Editing a nanobody against N-alpha-acetyltransferase 40

The target was N-alpha-acetyltransferase 40 from Atheliaceae, possibly a single domain of it: MGPAAIRKANQASTSQLSADVSAAEVIKDSHYRFTVSNSEELTTEDRKVIWDIFESNMRDMYVKSAFGWDPSSKQEELFDKMSRFILCRMSDDSEGGPLVAYTIFRFDREEGEDVAYCYELQVAESSRKRGLGKALMQKLCSIGSKWRMKKAMLTVLKENTAAVKFYTSTGFAVDPTSPEYQSDEDEDWDDEDQDEEYDYVILSKTL

The starting nanobody, numbered sequentially along its chain, was: DVQLQASGGGSVQAGGSLRLSCVASQNIFSGYIYGWYRQVPGSQRERVALITSKGDTYAGSVEGRFTISRDNAKNSIYLQMNNLKPEDSAVYYCRAFQGLQYWGQGTQVTVSS

Structure prediction before any mutation:
């Protein structure tokens, strides 16, 4: 189950991953096309749009966080050869509509479990509040389940209260690996010291 | 993908010093949080020291005695431990975090009285 599943998932082609992703959808009377890509399949323009959306949405929060803002390091992480992309484009006409939302994910192991790790789920400001985030997360979870990942997993900055609310509303809960995770054995936990040390939370959803 | 290799543990008398090392498989970038944690059997793994973009932090029990540092040219993170006490005996783990959490395999520190 463990090493064999992650190995097979990491060998999956984008065509195999796309088999569970709807190619076209109508959401709130707009038409979208979803595709799965890897880093090598992205055009230079795609990389630029993905980065521009990420920077616009996240820079101010990262600058203030314990992670800081390092664009070259972050681009190396996001566009690594192991990264997979669920891309959402508007398709009001023929092919070539603008890229407006995406998920960047990897199959990996965390504490002995196979996970679909969501590095990013981003929606361009002009396309927010249309359900695109939910659609992207549903597709990521569908892929993860098909390829026998135990959970979907992500890290979110506590300052990003809208994202925390979104993930919890879609079935995510605090993961046991989160630094602020509490068990019954630690009911008298001193939350003031722990909250000051961590400005993020790790969330997961069983698949 | 970050792989971490911890080393430098050993046995030492109380009052002594040790230097732990953790070598990363890729460049040390400012966008990661790096740290050292320790664990005694039967207890939870606890934070010892972190390097963050906001500065270095330490657990109160080690402040003034331990120093975390990094050497980007060697892709390494260090923990200098001075004035060691028997209570510092534990397995020490290094960690790198920006997305998934990556842990070293641990190095044993034993401080005898």
């Amino acid at each position: 189950m463990g090493p064999a599943a992650i190995r097979k998932a990491n060998q999956a082609s984008t065509s195999q991953l796309s088999a569970d992703v709807s190619a076209a959808e109508v959401i709130k009377d707009s038409h979208y096309r979803f595709t799965v890509s890897n880093s090598e399949e992205l055009t230079t323009e795609d990389r630029k749009v993905i980065w521009d959306i990420f920077e616009s949405n996240m820079r101010d929060m990262y600058v203030k966080s314990a992670f800081g803002w390092d664009p070259s390091s972050k681009q190396e992480e996001l566009f690594d050869k192991m990264s997979r992309f669920i891309l959402c484009r508007m398709s009001d006409d023929s092919e070539g509509g603008p890229l407006v939302a995406y998920t960047i994910f990897r199959f990996d192991r965390e504490e002995g479990e196979d996970v679909a790790y969501c590095y990013e789920l981003q929606v361009a400001e002009s396309s927010r509040k249309r359900g695109l985030g939910k659609a992207l997360m549903q597709k990521l979870c569908s892929i993860g389940s098909k390829w026998r990942m135990k959970k979907a997993m992500l890290t979110v900055l506590k300052e990003n209260t809208a994202a925390v609310k979104f993930y919890t509303s879609t079935g995510f809960a605090v993961d046991p690996t989160s630094p602020e995770y509490q068990s019954d054995e630690d009911e008298d936990w001193d939350d003031e010291d722990q909250d000051e040390e961590y400005d993020y939370v790790i969330l997961s959803k069983t698949l | 993908d970050v792989q971490l290799q911890a080393s430098g543990g050993g046995s030492v008398q109380a009052g002594g010093s040790l230097r732990l090392s953790c070598v990363a498989s890729q460049n040390i970038f400012s966008g990661y949080i790096y740290g050292w944690y320790r664990q005694v059997p039967g207890s939870q793994r606890e934070r010892v020291a972190l390097i963050t973009s906001k500065g270095d932090t330490y657990a109160g029990s080690v402040e003034g005695r331990f120093t975390i540092s990094r050497d980007n040219a060697k892709n390494s993170i260090y923990l200098q431990m001075n004035n060691l006490k028997p209570e510092d005996s534990a397995v020490y783990y290094c960690r790198a975090f920006q997305g998934l959490q990556y842990w070293g395999q641990g190095t044993q520190v034993t401080v005898s009285s």

All structures and outcomes here were computed, and none was confirmed by experiment.

Round 1 changed isoleucine 33 to asparagine in the binder's CDR1 loop, which likely lost heavily on binding against the starting design. Ile33 had rested against the target's Ala66, Phe67 and Tyr200, and the variant could not be placed reliably. A polar amide probably suited this greasy patch poorly.

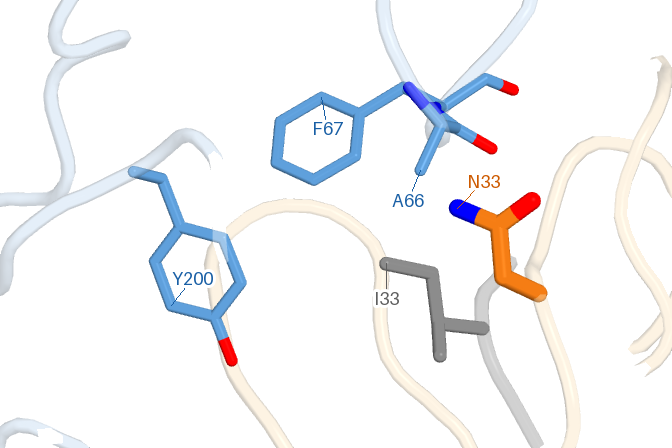
Isoleucine 33 to asparagine, with the old side chain gray, the new one orange, and target Ala66, Phe67 and Tyr200 blue. Here and below, any dashes link polar atoms that lie close in one sampled model; the text follows the consensus of the predictions, so the two can differ.

In round 2, with tyrosine 32 changed to glycine and glycine 99 to serine, predicted recognition of the target improved. In CDR3, Ser99 kept a backbone hydrogen bond to target Tyr117, added hydrogen bonds to Lys74, Glu77 and Thr155, and nestled against Tyr119. In CDR1, position 32 made only glancing contact before and after. A small hydroxyl plausibly suited the charged neighbors at 99, though neither edit was tested alone. The pair became the current lead.

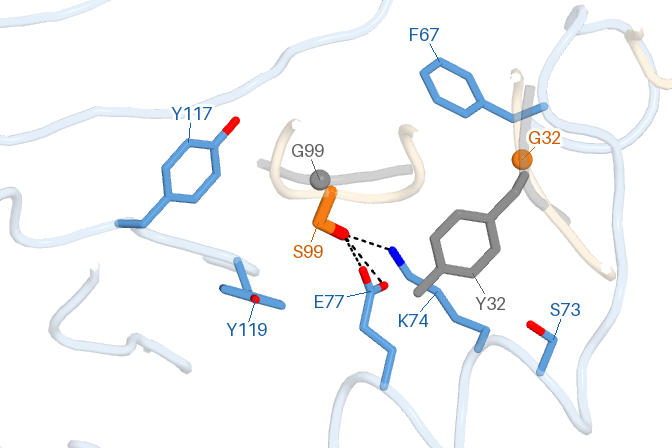
Tyrosine 32 to glycine and glycine 99 to serine, with target Phe67, Lys74, Glu77 and Tyr119.

With phenylalanine 97 changed to tyrosine in round 3, the complex was expected to form less readily than with the current lead. This CDR3 ring had lain against target Phe67, Thr155, Tyr200 and Ile202. Tyrosine gained a hydrogen bond to Thr155 but lost Ile202, and the bond may not have repaid the cost of taking a hydroxyl out of water.

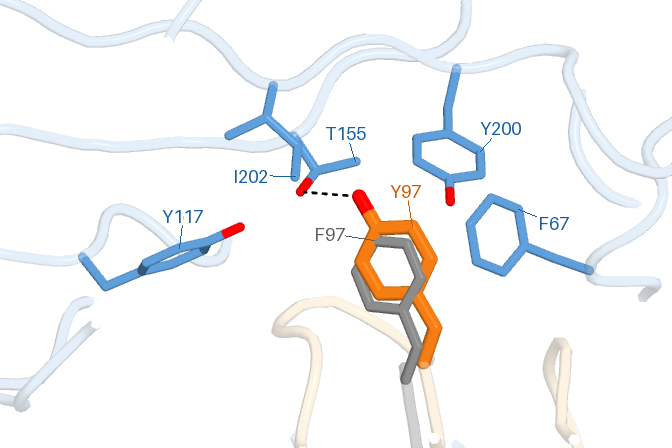
Phenylalanine 97 to tyrosine, with target Phe67, Thr155, Tyr200 and Ile202.

Round 4 combined serine 30 to threonine with phenylalanine 97 to tyrosine, and the prediction was reduced binding. Position 30 only grazed target Asp70 and Ser73 either way, while binder Gln98 lost its hydrogen bond to Ser73. This time Tyr97 retained target Ile202, so losing that contact could not explain both setbacks.

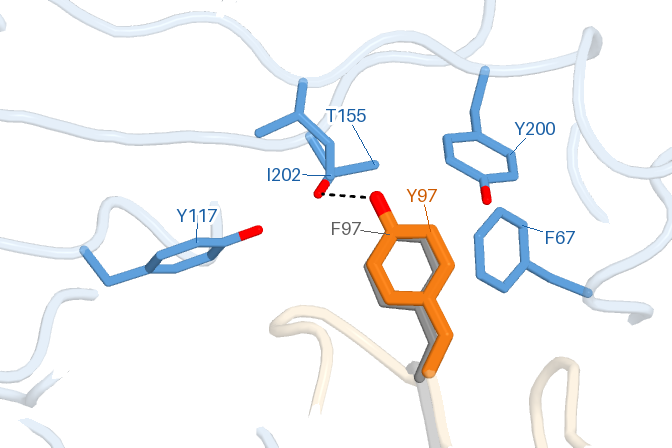
Phenylalanine 97 to tyrosine, with target Phe67, Thr155 and Ile202.

Introduced in round 5, serine 99 to tyrosine greatly impaired predicted binding. Serine had hydrogen bonded to target Lys74 and Glu77, whereas tyrosine gave no dependable complex. Both carry a hydroxyl, but the ring probably needed more room than the site offered.

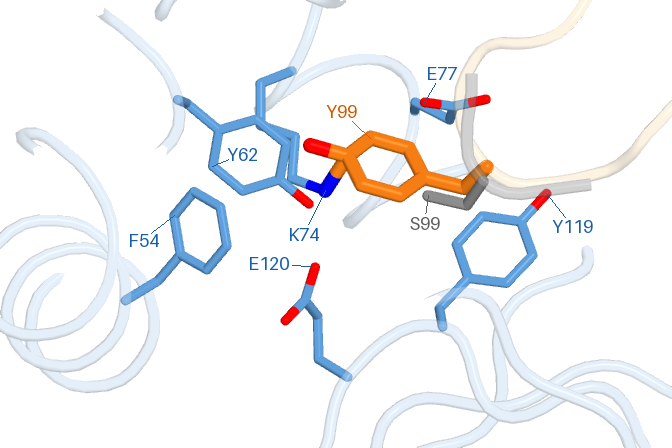
Serine 99 to tyrosine, with target Lys74, Glu77 and Tyr119.

Serine 99 to lysine, in round 6, appeared highly detrimental to modelled binding. Target Glu77 might seem an inviting partner for a positive charge, yet no convincing arrangement emerged. Lysine's length, and perhaps repulsion from target Lys74, may have outweighed any attraction.

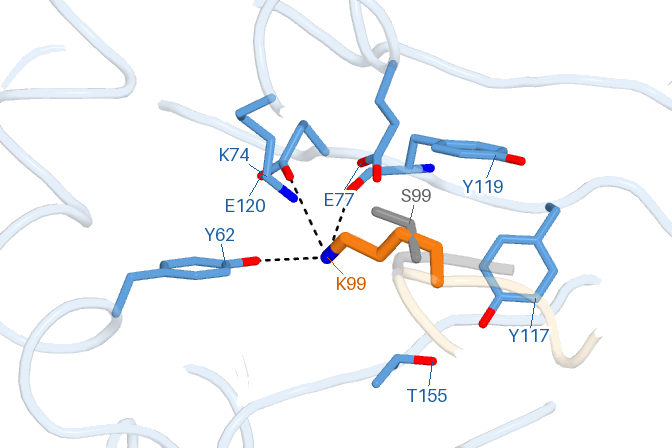
Serine 99 to lysine, with target Lys74, Glu77 and Glu120.

Round 7 changed isoleucine 33 to leucine and serine 53 to histidine, and likely lost badly on binding against the current lead. Ser53, in CDR2, had hydrogen bonded to the target backbone at Ser65, Ala66 and Gly68, beside the patch covered by binder Ile33. The variant's placement was uncertain, and either leucine's different branching or histidine's bulk could have spoiled the fit.

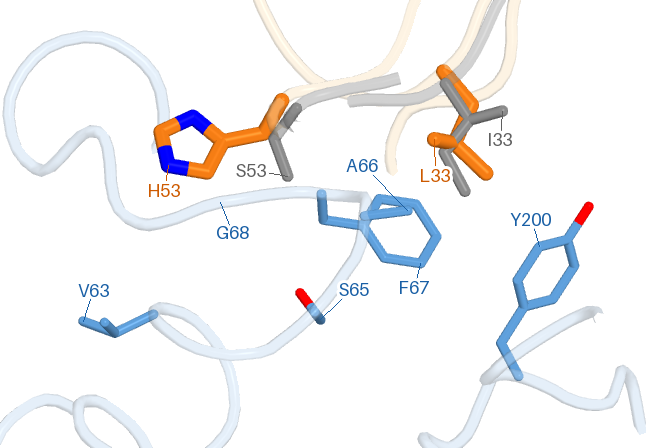
Isoleucine 33 to leucine and serine 53 to histidine, with target Ser65, Ala66, Phe67 and Gly68.

In round 8's serine 99 to isoleucine variant, predicted recognition was far poorer. Isoleucine could not supply serine's side-chain hydrogen bonds, and no trustworthy complex resulted. With aromatic, charged and aliphatic replacements all faring badly, the site seemed to need something small.

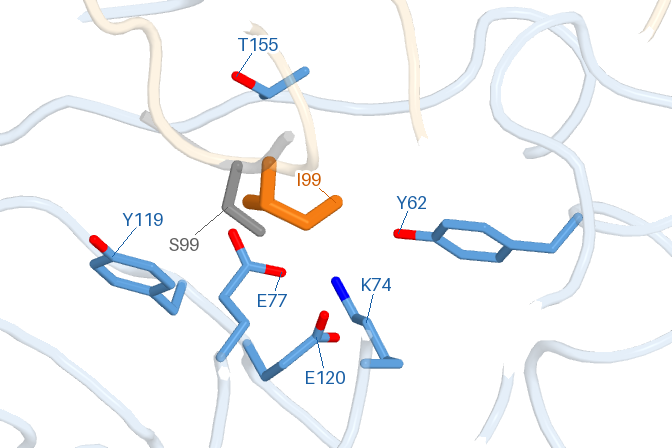
Serine 99 to isoleucine, with target Lys74, Glu77 and Tyr119.

After round 9 changed lysine 54 to glutamate, the complex was expected to form much less readily. This CDR2 lysine had touched target Ser65 and hydrogen bonded to the backbone of Lys64. Glutamate left the binder without a clear placement. Repulsion was a plausible cause, since Lys54 had paired with target Asp199 in the starting design.

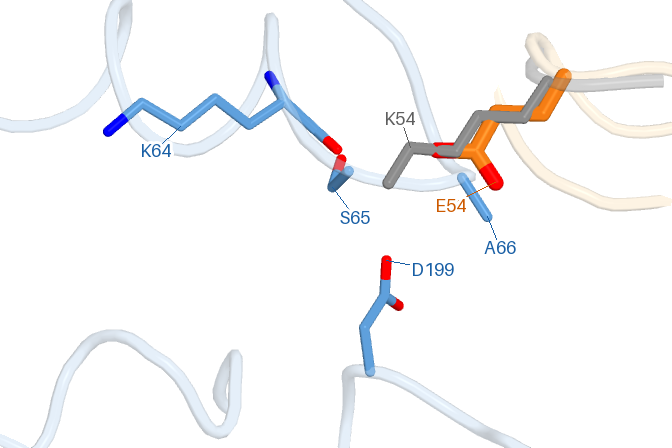
Lysine 54 to glutamate, with target Lys64, Ser65 and Asp199.

Round 10 tried phenylalanine 97 to histidine with glutamine 98 to leucine, and the prediction was little change in binding. His97 preserved the ring's contacts and hydrogen bonded to target Thr155. Leu98 stayed against target Glu77 but gave up the bond to Ser73. Gains and losses here and elsewhere may have cancelled, and the current lead stayed.

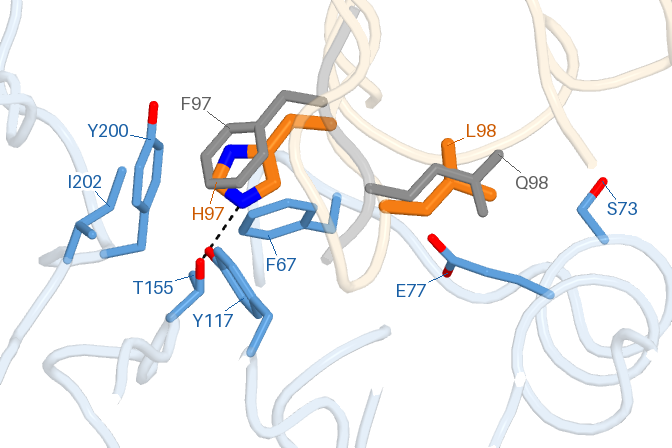
Phenylalanine 97 to histidine and glutamine 98 to leucine, with target Ser73, Glu77 and Thr155.

Introduced together in round 11, phenylalanine 97 to tyrosine and tyrosine 102 to leucine severely impaired predicted binding. Tyr102, in CDR3, had only brushed target Arg106 and Tyr119, and the variant gave no reliable structure. Those faint contacts did not explain so large a drop.

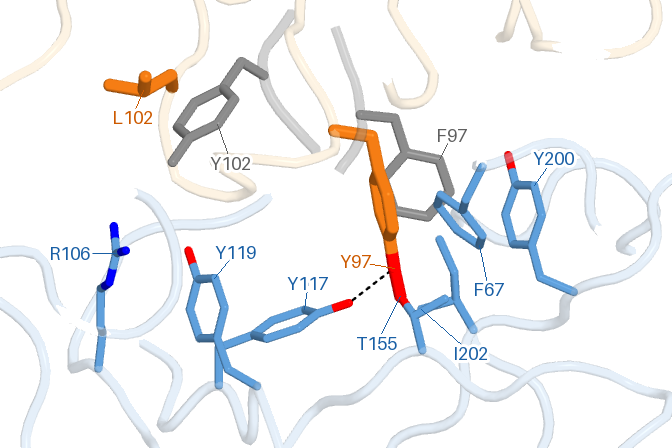
Phenylalanine 97 to tyrosine and tyrosine 102 to leucine, with target Phe67, Arg106 and Tyr119.

Glycine 31 to isoleucine with threonine 52 to leucine, in round 12, appeared detrimental to computed binding. Ile31 made fuller contact with target Asp70 and Ser73, while Leu52 left Ala66 for the target's Glu196. Hydrogen bonds from CDR2 to target Lys64 and Gly68 disappeared, as did a framework salt bridge. Greasy contacts with polar residues were probably a poor exchange.

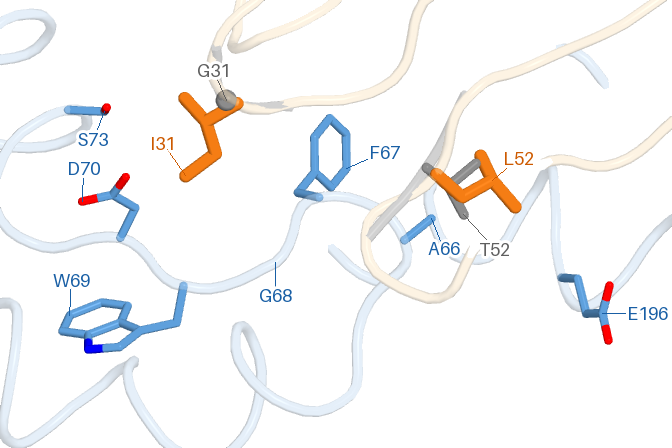
Glycine 31 to isoleucine and threonine 52 to leucine, with target Ala66, Asp70, Ser73 and Glu196.

In round 13, with tyrosine 34 changed to threonine and serine 53 to alanine, predicted recognition improved. Position 34, in CDR1, had no consistent target contact in either form. Ala53 gave up serine's side-chain hydrogen bonds but kept the backbone bond to target Ala66 and settled against that residue. The contacts did not clearly explain the gain or single out either edit. Both joined the current lead.

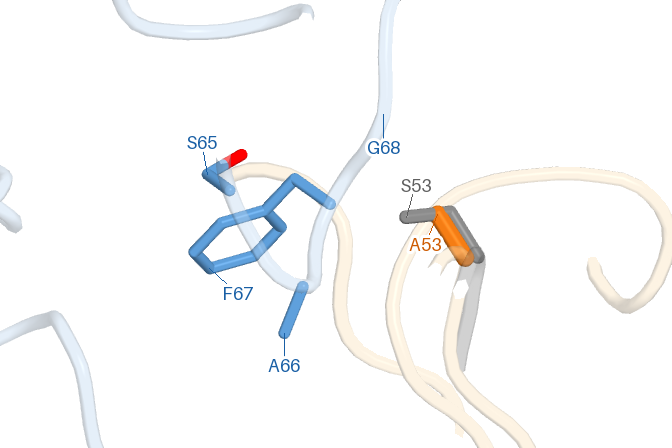
Serine 53 to alanine, with target Ser65, Ala66, Phe67 and Gly68.

With glycine 32 changed to asparagine and alanine 53 to glycine in round 14, the complex was expected to form far less readily. Both positions had bordered target Ala66, and the variant could not be positioned with confidence. Asparagine may have crowded the target loop, or glycine may have removed useful packing and loosened CDR2.

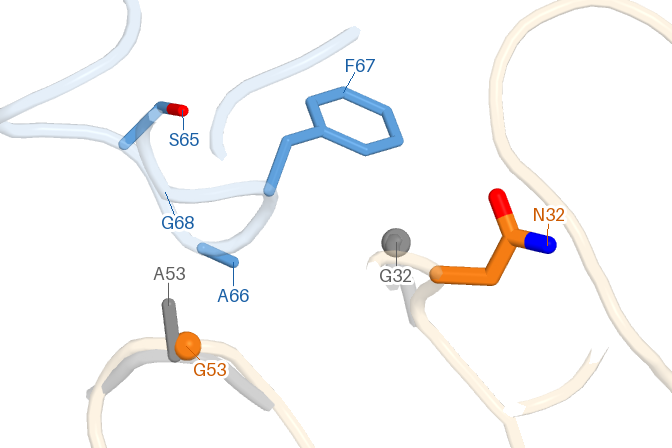
Glycine 32 to asparagine and alanine 53 to glycine, with target Ala66 and Phe67.

Round 15 changed leucine 100 to arginine in CDR3, and the prediction was much stronger binding. Leucine had leaned on target Asp108 and Tyr117. Arginine kept those contacts, reached Tyr119, formed salt bridges with Asp108 and Glu110, and hydrogen bonded to the backbone of Arg109. Matching this acidic strand with a positive charge apparently outweighed contacts lost by binder Phe97 and Ser99. The edit was carried forward.

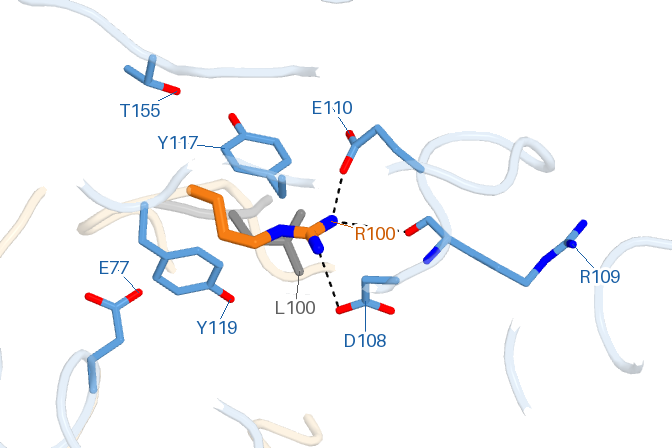
Leucine 100 to arginine, with target Asp108, Arg109, Glu110 and Tyr117.

Introduced into this new lead in round 16, phenylalanine 97 to tyrosine had little effect on predicted binding. The ring stayed against target Phe67, Thr155 and Tyr200, and the added hydrogen bond to Thr155 again brought no evident net benefit. Phenylalanine was retained.

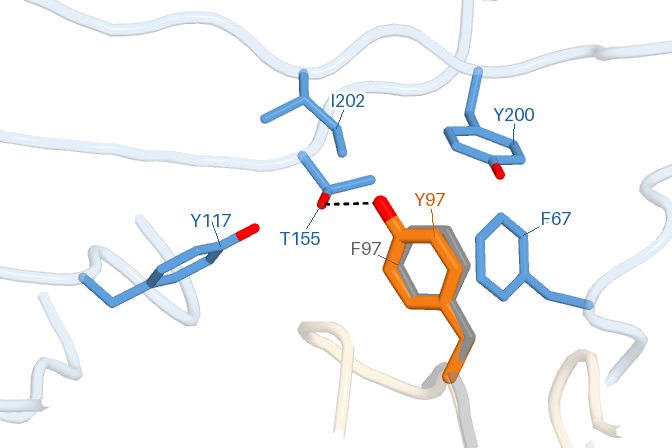
Phenylalanine 97 to tyrosine, with target Phe67, Thr155 and Tyr200.

Arginine 100 to isoleucine, in round 17, appeared detrimental to modelled binding. Isoleucine still touched target Asp108, Tyr117 and Tyr119, but the salt bridges and the bond to Arg109 vanished, and binder Gln98 also lost contacts. As with leucine, packing alone seemed unable to match a charged side chain.

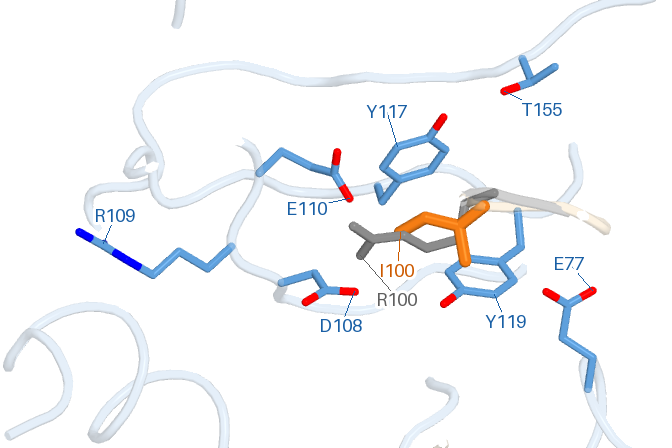
Arginine 100 to isoleucine, with target Asp108, Glu110, Tyr117 and Tyr119.

The best design came from round 15 and carried Gly32, Thr34, Ala53, Ser99 and Arg100. It had a confidently modelled interface and was predicted to bind far better than the starting nanobody.

Its sequence was: DVQLQASGGGSVQAGGSLRLSCVASQNIFSGGITGWYRQVPGSQRERVALITAKGDTYAGSVEGRFTISRDNAKNSIYLQMNNLKPEDSAVYYCRAFQSRQYWGQGTQVTVSS

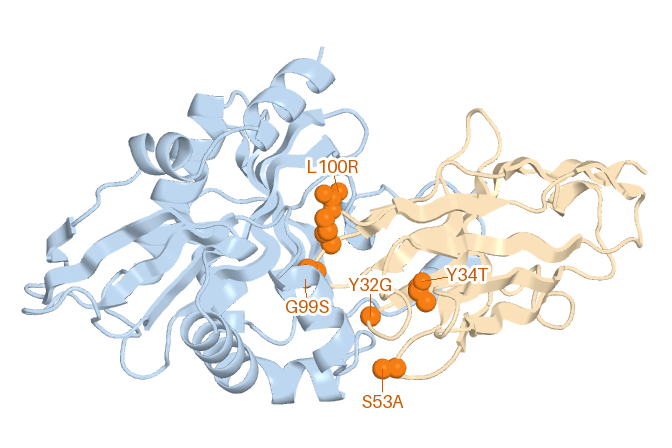
The whole final complex, with the target pale blue, the binder pale orange and side chains that differ from the start as orange spheres.

The predictions favored an interface carried largely by CDR3. That meant a long, positive Arg100 for target Asp108 and Glu110, a small, polar Ser99 for target Lys74 and Glu77, and an aromatic ring at 97 for target Phe67 and Tyr200. Around the target's Ala66 loop, they favored the binder's hydrophobic Ile33 and positive Lys54. Small residues at binder positions 32, 52 and 53 also looked preferable, though that evidence came from paired edits. The predictions argued against bulk at 99, a polar amide at 33, negative charge at 54 and a purely greasy side chain at 100, and they never rewarded adding a hydroxyl to Phe97.